# A nanobody against a VapC family toxin

The binding site on this type II toxin-antitoxin system VapC family toxin, from Verrucomicrobiota, poses a problem of mixed chemistry. Its largely helical surface places a tryptophan and several aliphatic side chains beside acidic residues, so a binder must cover nonpolar surface while accommodating nearby charges. All structures and binding effects described here come from computation rather than experiment.

Target sequence, possibly one domain of the protein: MTVVLDTNAYSEWVRDGLWAEEIETATLLVIPAPVLGELRDGFLKGTRAAMNEKVLSALLESTMVAVASIGESTTHHYARFKNELRKMGKPIPTNDIWIAAIAHEVGGILLTSDAHFKYLPQVKTKLR

Starting nanobody: QVQLQESGGGLVQPGGSLRLSCAASGTGVRLLNMGWYRQAPGKERELVASILTLNIKVYAESVEGRFTISRDNVKNTLYLQMNSLKPEDTAMYYCRDIKTNSWGQGTQVTVSS

In silico complex, binder last:
Amino acid sequence: MTVVLDTNAYSEWVRDGLWAEEIETATLLVIPAPVLGELRDGFLKGTRAAMNEKVLSALLESTMVAVASIGESTTHHYARFKNELRKMGKPIPTNDIWIAAIAHEVGGILLTSDAHFKYLPQVKTKLR
Amino acid sequence: QVQLQESGGGLVQPGGSLRLSCAASGTGVRLLNMGWYRQAPGKERELVASILTLNIKVYAESVEGRFTISRDNVKNTLYLQMNSLKPEDTAMYYCRDIKTNSWGQGTQVTVSS
């Protein structure tokens, strides 16, 4: 089972132990590149950047963890999702559309606390 | 609720070793995201080591290479192996279950020449 984290799910897991059971049962944990960008932006705003980077680096060294990039095939999912959301009148932040496109492309279950991913039912999600 | 009990502290000479244990009990106990913390007199509590899901281990820079965190989910016990102990490691050591924010009562480690 492939599990995909959004930015809040990563932070909830590390700081609060949320999602720990879902992550334990995964055969592959996927971190979308936009999530890494958001995490590192957040680290630079705070006072614990070195420790936060150390935690993230330890995760990325695991053979069970992969970073998923935005590729050309990803752009087709992004465009389709963005147009579907526009037709519904339910715009969501641009990075979340990329995260959804990546989650769909890798066939993973997106762990999220953001209910707006429900507007894209083709994206498998576990919502808390 | 998870209940945590630390043991294994004591007085040790510099360069020595200790192994701390944290026994977990309670309904539905699983040791997933756990941490060891320490507090020296007059200082704030600080993270020493944590172990997350997928056996990901993170250490404070001051203890990296000397301390090893591990867990045994058959025994529901978290461990901290402390080698090459220094006087600066003197503190009360606490075990924490991150999900429930549960803490043990602590075990004292004293490193003195």

Residues are numbered sequentially along each chain, not by an antibody scheme. Each trial makes one mutation in the current lead, initially the starting nanobody, and is compared with that lead. A mutation is carried forward only where stated.

## The CDR3 loop

In trial 1, K99L leaves the nanobody a weaker predicted binder. The CDR3 lysine lies against target G17 and forms a salt bridge with target E21, whereas leucine keeps only the G17 contact. Binder R30 switches from target E24 to E21, and binder Y59 loses its backbone hydrogen bond to target K54. A positive charge probably suits this acidic edge better than a hydrocarbon.

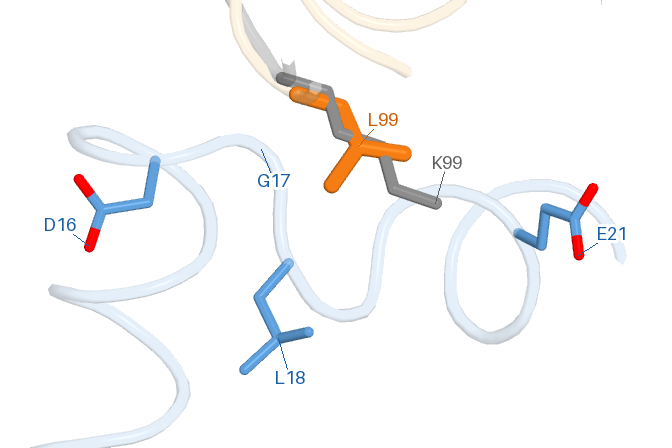
K99L near target D16, G17, L18 and E21, with the old side chain in gray, the new one in orange and target residues in blue. Throughout, dashed lines are the polar contacts of just the one model drawn; the discussion ignores those that don't recur across predictions.

With R96F in trial 2, predicted binding weakens sharply. This CDR3 arginine has no consistent contact with the target, yet the phenylalanine variant cannot be placed with confidence. Direct contacts do not explain the loss; the arginine may support the shape of the loop.

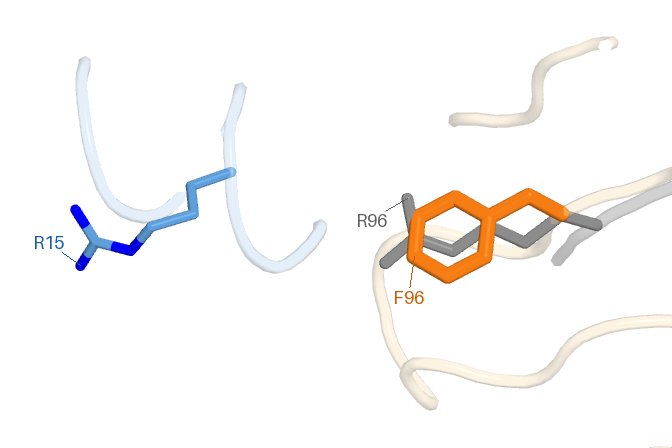
R96F shown with target R15.

## CDR1 and CDR2 around target A20

The computed change in binding for T53H, in trial 3, is a large decrease. The CDR2 threonine hydrogen-bonds to target W13 and nestles against W13, A20 and E24. Histidine yields no reliable complex, which suggests that its ring is too large for the space.

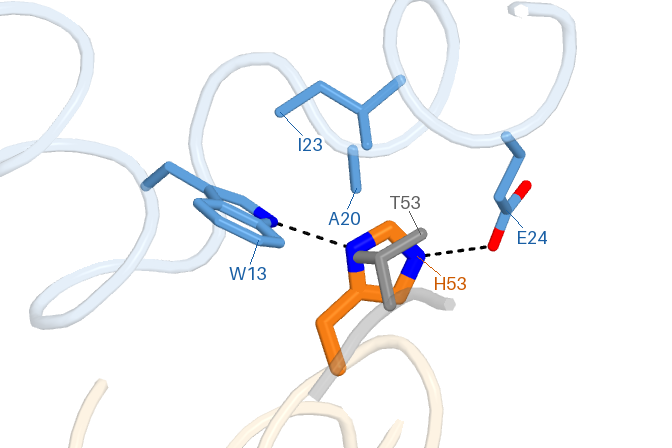
T53H among target W13, A20, I23 and E24.

Introducing L32I in trial 4 is predicted to lower binding greatly. The CDR1 leucine covers target A20 and E21, while the isoleucine variant has no well-defined binding mode. As the two are isomers, shape is the likely cause: isoleucine branches closer to the backbone.

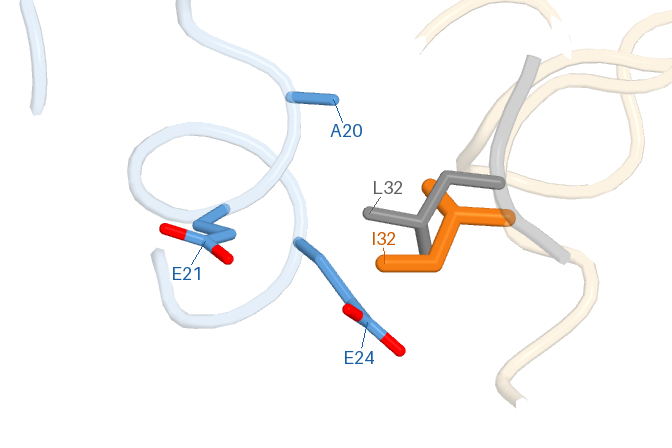
L32I beside target A20, E21 and E24.

## The CDR2 face

As far as predicted binding goes, L54I in trial 5 is beneficial. Leucine at this CDR2 position reaches into a hydrophobic patch of target I23, L29 and M64. Isoleucine keeps I23 and M64 but no longer touches L29, so the gain may reflect a better fit rather than more contact. The L54I design becomes the current lead.

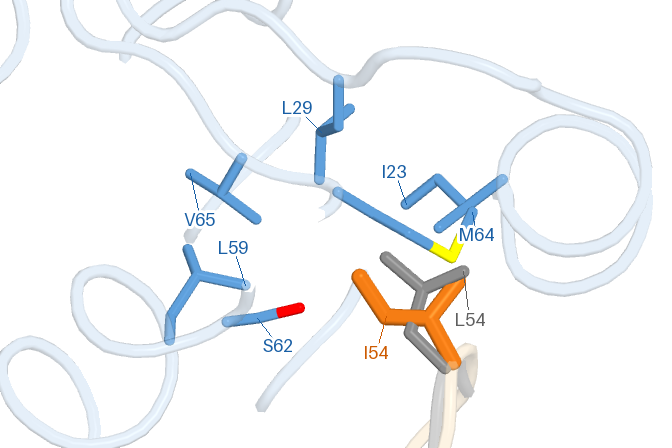
L54I with target I23, L29, L59, S62, M64 and V65.

Trial 6 evaluates V58L, which hurts modelled binding. Both side chains rest on target V55, so the contacts offer no clear explanation. The longer leucine may simply sit less comfortably against that helix.

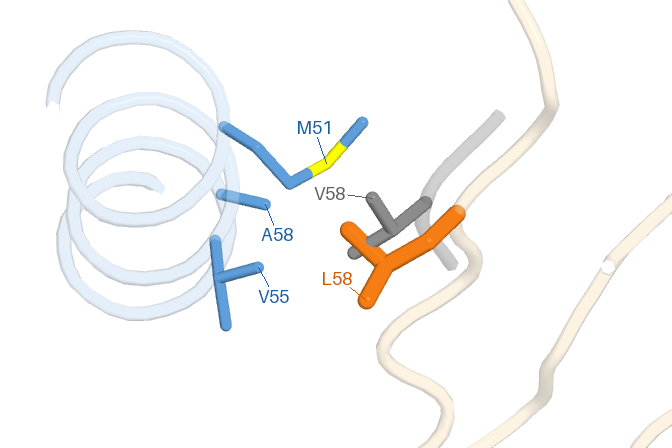
V58L facing target M51, V55 and A58.

In trial 7, T53W leaves the nanobody a far weaker predicted binder. In the current lead, the threonine hydrogen-bonds to target W13 and fits between W13, I23 and E24. Tryptophan gives no dependable complex, consistent with the crowding inferred for histidine.

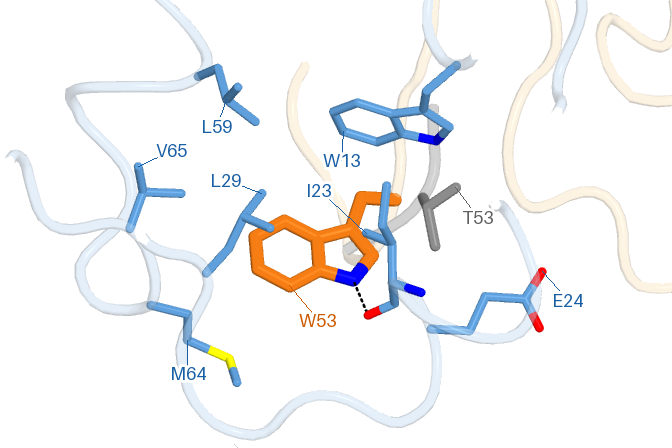
T53W with target W13, I23, E24 and neighboring hydrophobic residues.

With T53L in trial 8, predicted binding weakens steeply, and the binder's placement is again uncertain. Leucine is bulkier than threonine and has no hydroxyl to offer target W13. The problem therefore seems to extend beyond aromatic rings.

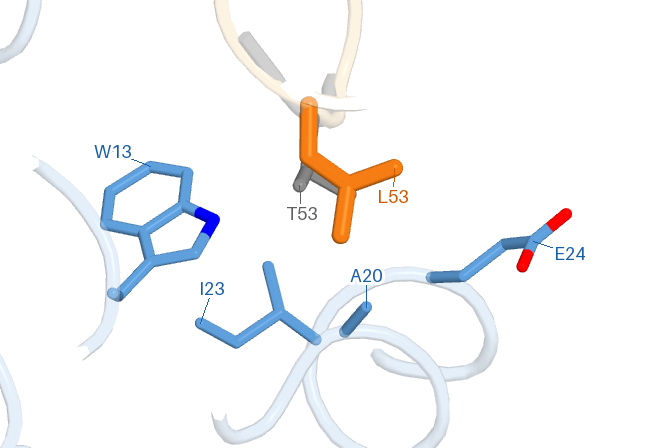
T53L among target W13, A20, I23 and E24.

The computed change for L52I, in trial 9, is a large decrease in binding. Both isomers lie against target W13, so the contacts do not account for it. Branching near the backbone might disturb the CDR2 loop or its fit to the indole ring.

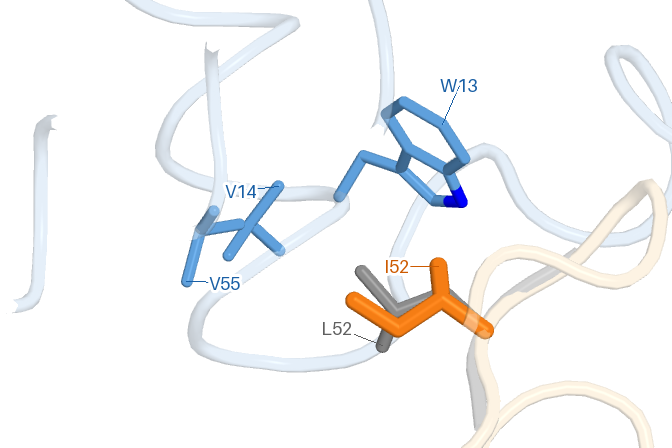
L52I beside target W13, V14 and V55.

Introducing I56L in trial 10 is expected to lower binding. Either CDR2 side chain covers target A58 and L59. Elsewhere, binder L52 gains contact with target V14 and binder I54 with target W13, but binder Y59 loses its backbone hydrogen bond to target K54. The loop may shift at a cost that the added packing does not repay.

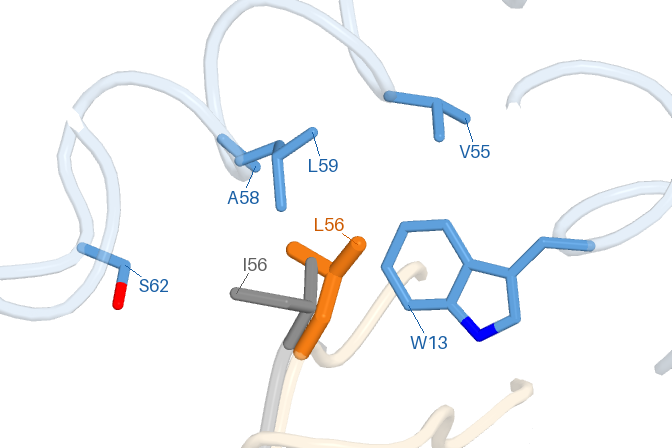
I56L with target W13, V55, A58, L59 and S62.

## The acidic edge

For predicted binding, L32K in trial 11 is detrimental. In the current lead, the leucine lies across target A20, E21 and E24. Lysine retains A20 and E21 and forms a salt bridge with E24, which may not offset the cost of partly burying a charge. Together with L32I, this suggests that both the shape and the nonpolar character of leucine matter.

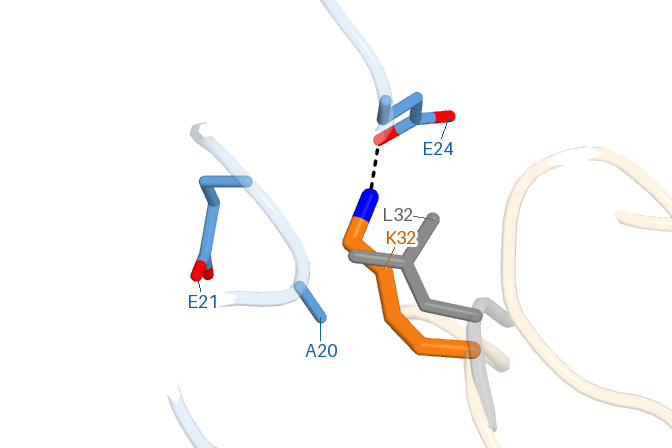
L32K beside target A20, E21 and E24.

Trial 12 tests K99Y, which hurts modelled binding severely. The lysine's only steady contact in this lead is target G17. Tyrosine keeps it and adds target L18, while binder R30 gains packing and a salt bridge with target E21. These additions do not explain the loss, but as with K99L, removing a positive charge near target D16 and E21 may be costly.

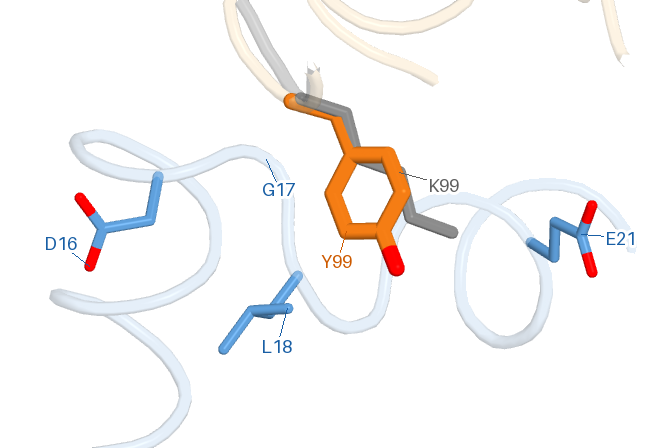
K99Y near target D16, G17, L18 and E21.

In trial 13, R30F leaves the nanobody a weaker predicted binder. The CDR1 arginine forms a salt bridge with target E24, which phenylalanine only grazes. Binder I54 gains a backbone hydrogen bond to E24, but binder T53 loses its packing against target W13 and I23. The arginine probably helps to seat the neighboring loop as well as pairing charges.

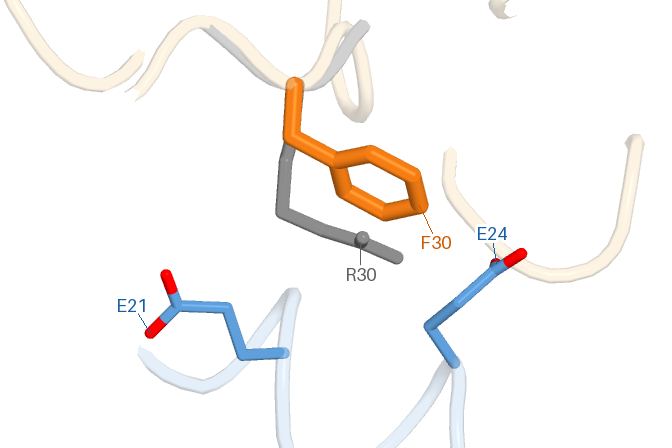
R30F facing target E21 and E24.

## Target W13 and its surroundings

With T53S in trial 14, predicted binding improves greatly. Serine preserves the hydrogen bond to target W13 and the packing against W13, I23 and E24, and adds a hydrogen bond to the backbone of target A20. Binder I54 gains packing and a backbone hydrogen bond with target E24, and binder R30 forms a salt bridge with target E21. Removing threonine's methyl group probably lets the loop settle closer while keeping the hydroxyl. This design, carrying L54I and T53S, becomes the current lead.

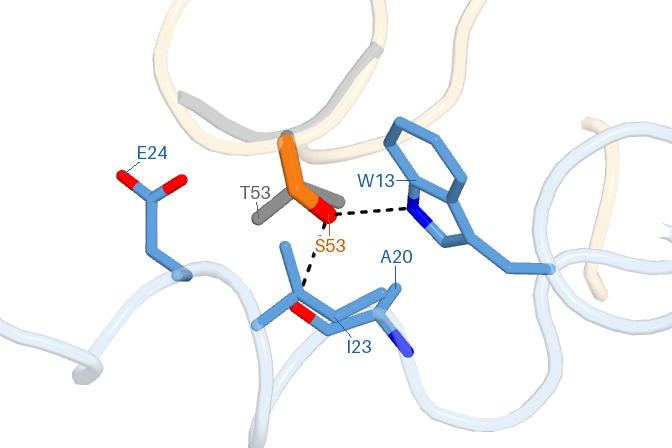
T53S among target W13, A20, I23 and E24.

The computed change for N33V, in trial 15, is a large decrease in binding. The CDR1 asparagine touches target G17 and hydrogen-bonds to the backbone of target W13. Valine keeps the G17 contact but cannot make that bond, and a new contact between binder I54 and target L29 appears insufficient to compensate.

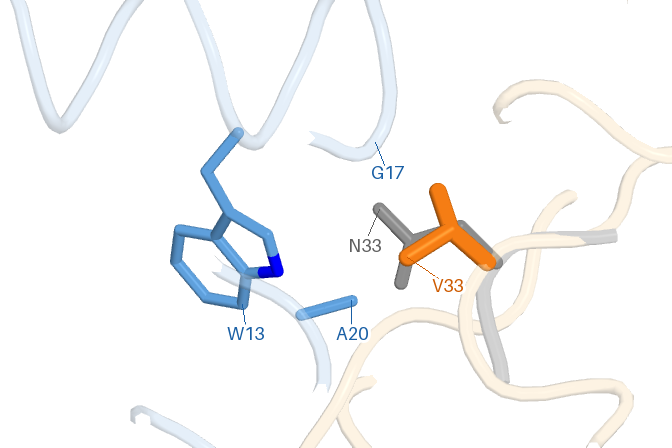
N33V beside target W13, G17 and A20.

Introducing S53N in trial 16 is predicted to lower binding markedly. Asparagine still hydrogen-bonds to target W13 and the A20 backbone, but it packs against A20 in place of W13, I23 and E24. Binder I54 gains contact with target W13 and loses its backbone bond to E24, while binder L32 parts from E24 and binder R30 loses its salt bridge with E21. Even a polar side chain seems to displace its neighbors here if it is too large.

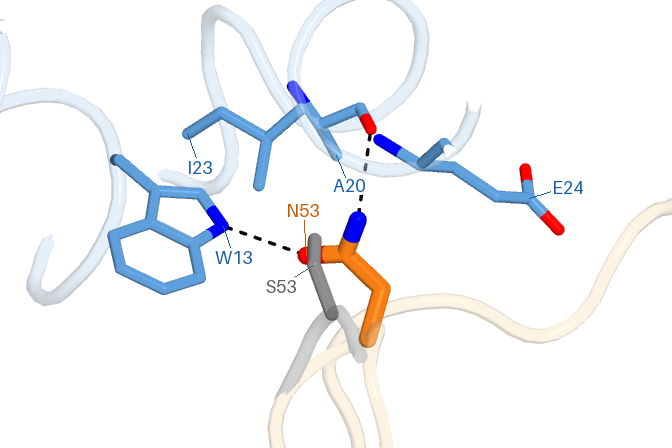
S53N among target W13, A20, I23 and E24.

As far as modelled binding goes, I98K in trial 17 is detrimental. The CDR3 isoleucine rests on target D16. Lysine forms no salt bridge with that acid and instead hydrogen-bonds to the backbone of target V14. Binder V58 gains contact with target K54, but binder R30 loses its salt bridge with target E21. Nonpolar packing appears more useful here than added charge.

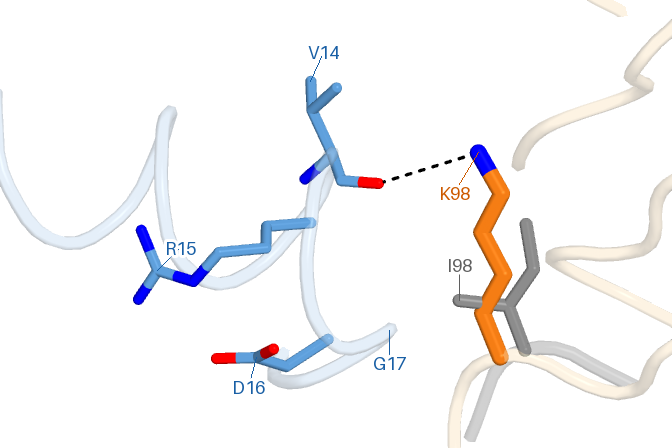
I98K near target V14, R15, D16 and G17.

## What the target wants from a binder

The best design carries T53S and L54I. It is predicted to bind far better than the starting nanobody, and its interface is modelled with confidence.

Final nanobody: QVQLQESGGGLVQPGGSLRLSCAASGTGVRLLNMGWYRQAPGKERELVASILSINIKVYAESVEGRFTISRDNVKNTLYLQMNSLKPEDTAMYYCRDIKTNSWGQGTQVTVSS

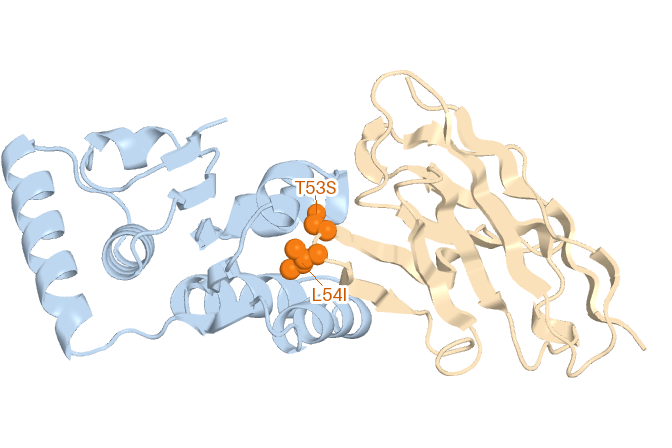
The whole final complex, with the target in pale blue, the binder in pale orange and side chains that differ from the start as orange spheres.

The predictions favor a small hydroxyl side chain at binder position 53, where serine bonds to target W13 and the A20 backbone, and an amide at 33 to reach the W13 backbone. Around these, they favor specific aliphatic shapes on the binder: L32 over target A20, E21 and E24; L52 on W13; I54 on I23 and M64; I56 on A58 and L59; V58 on V55; and I98 on D16.

They also favor keeping binder R30 and K99 near the acidic edge, and R96 despite its lack of steady contact. In the final model, binder R30 pairs with target E21, and the untested framework residues R71 and E64 pair with target E24 and K54, respectively. Binder Y59, also untested, bonds to K54 through its backbone.

The predictions argue against anything larger than threonine at 53, against replacing the packing residues at 32 or 98 with lysine, and against exchanging the basic residues for hydrophobic ones. Leucine and isoleucine should not be treated as interchangeable, because the preferred isomer differs from one position to the next.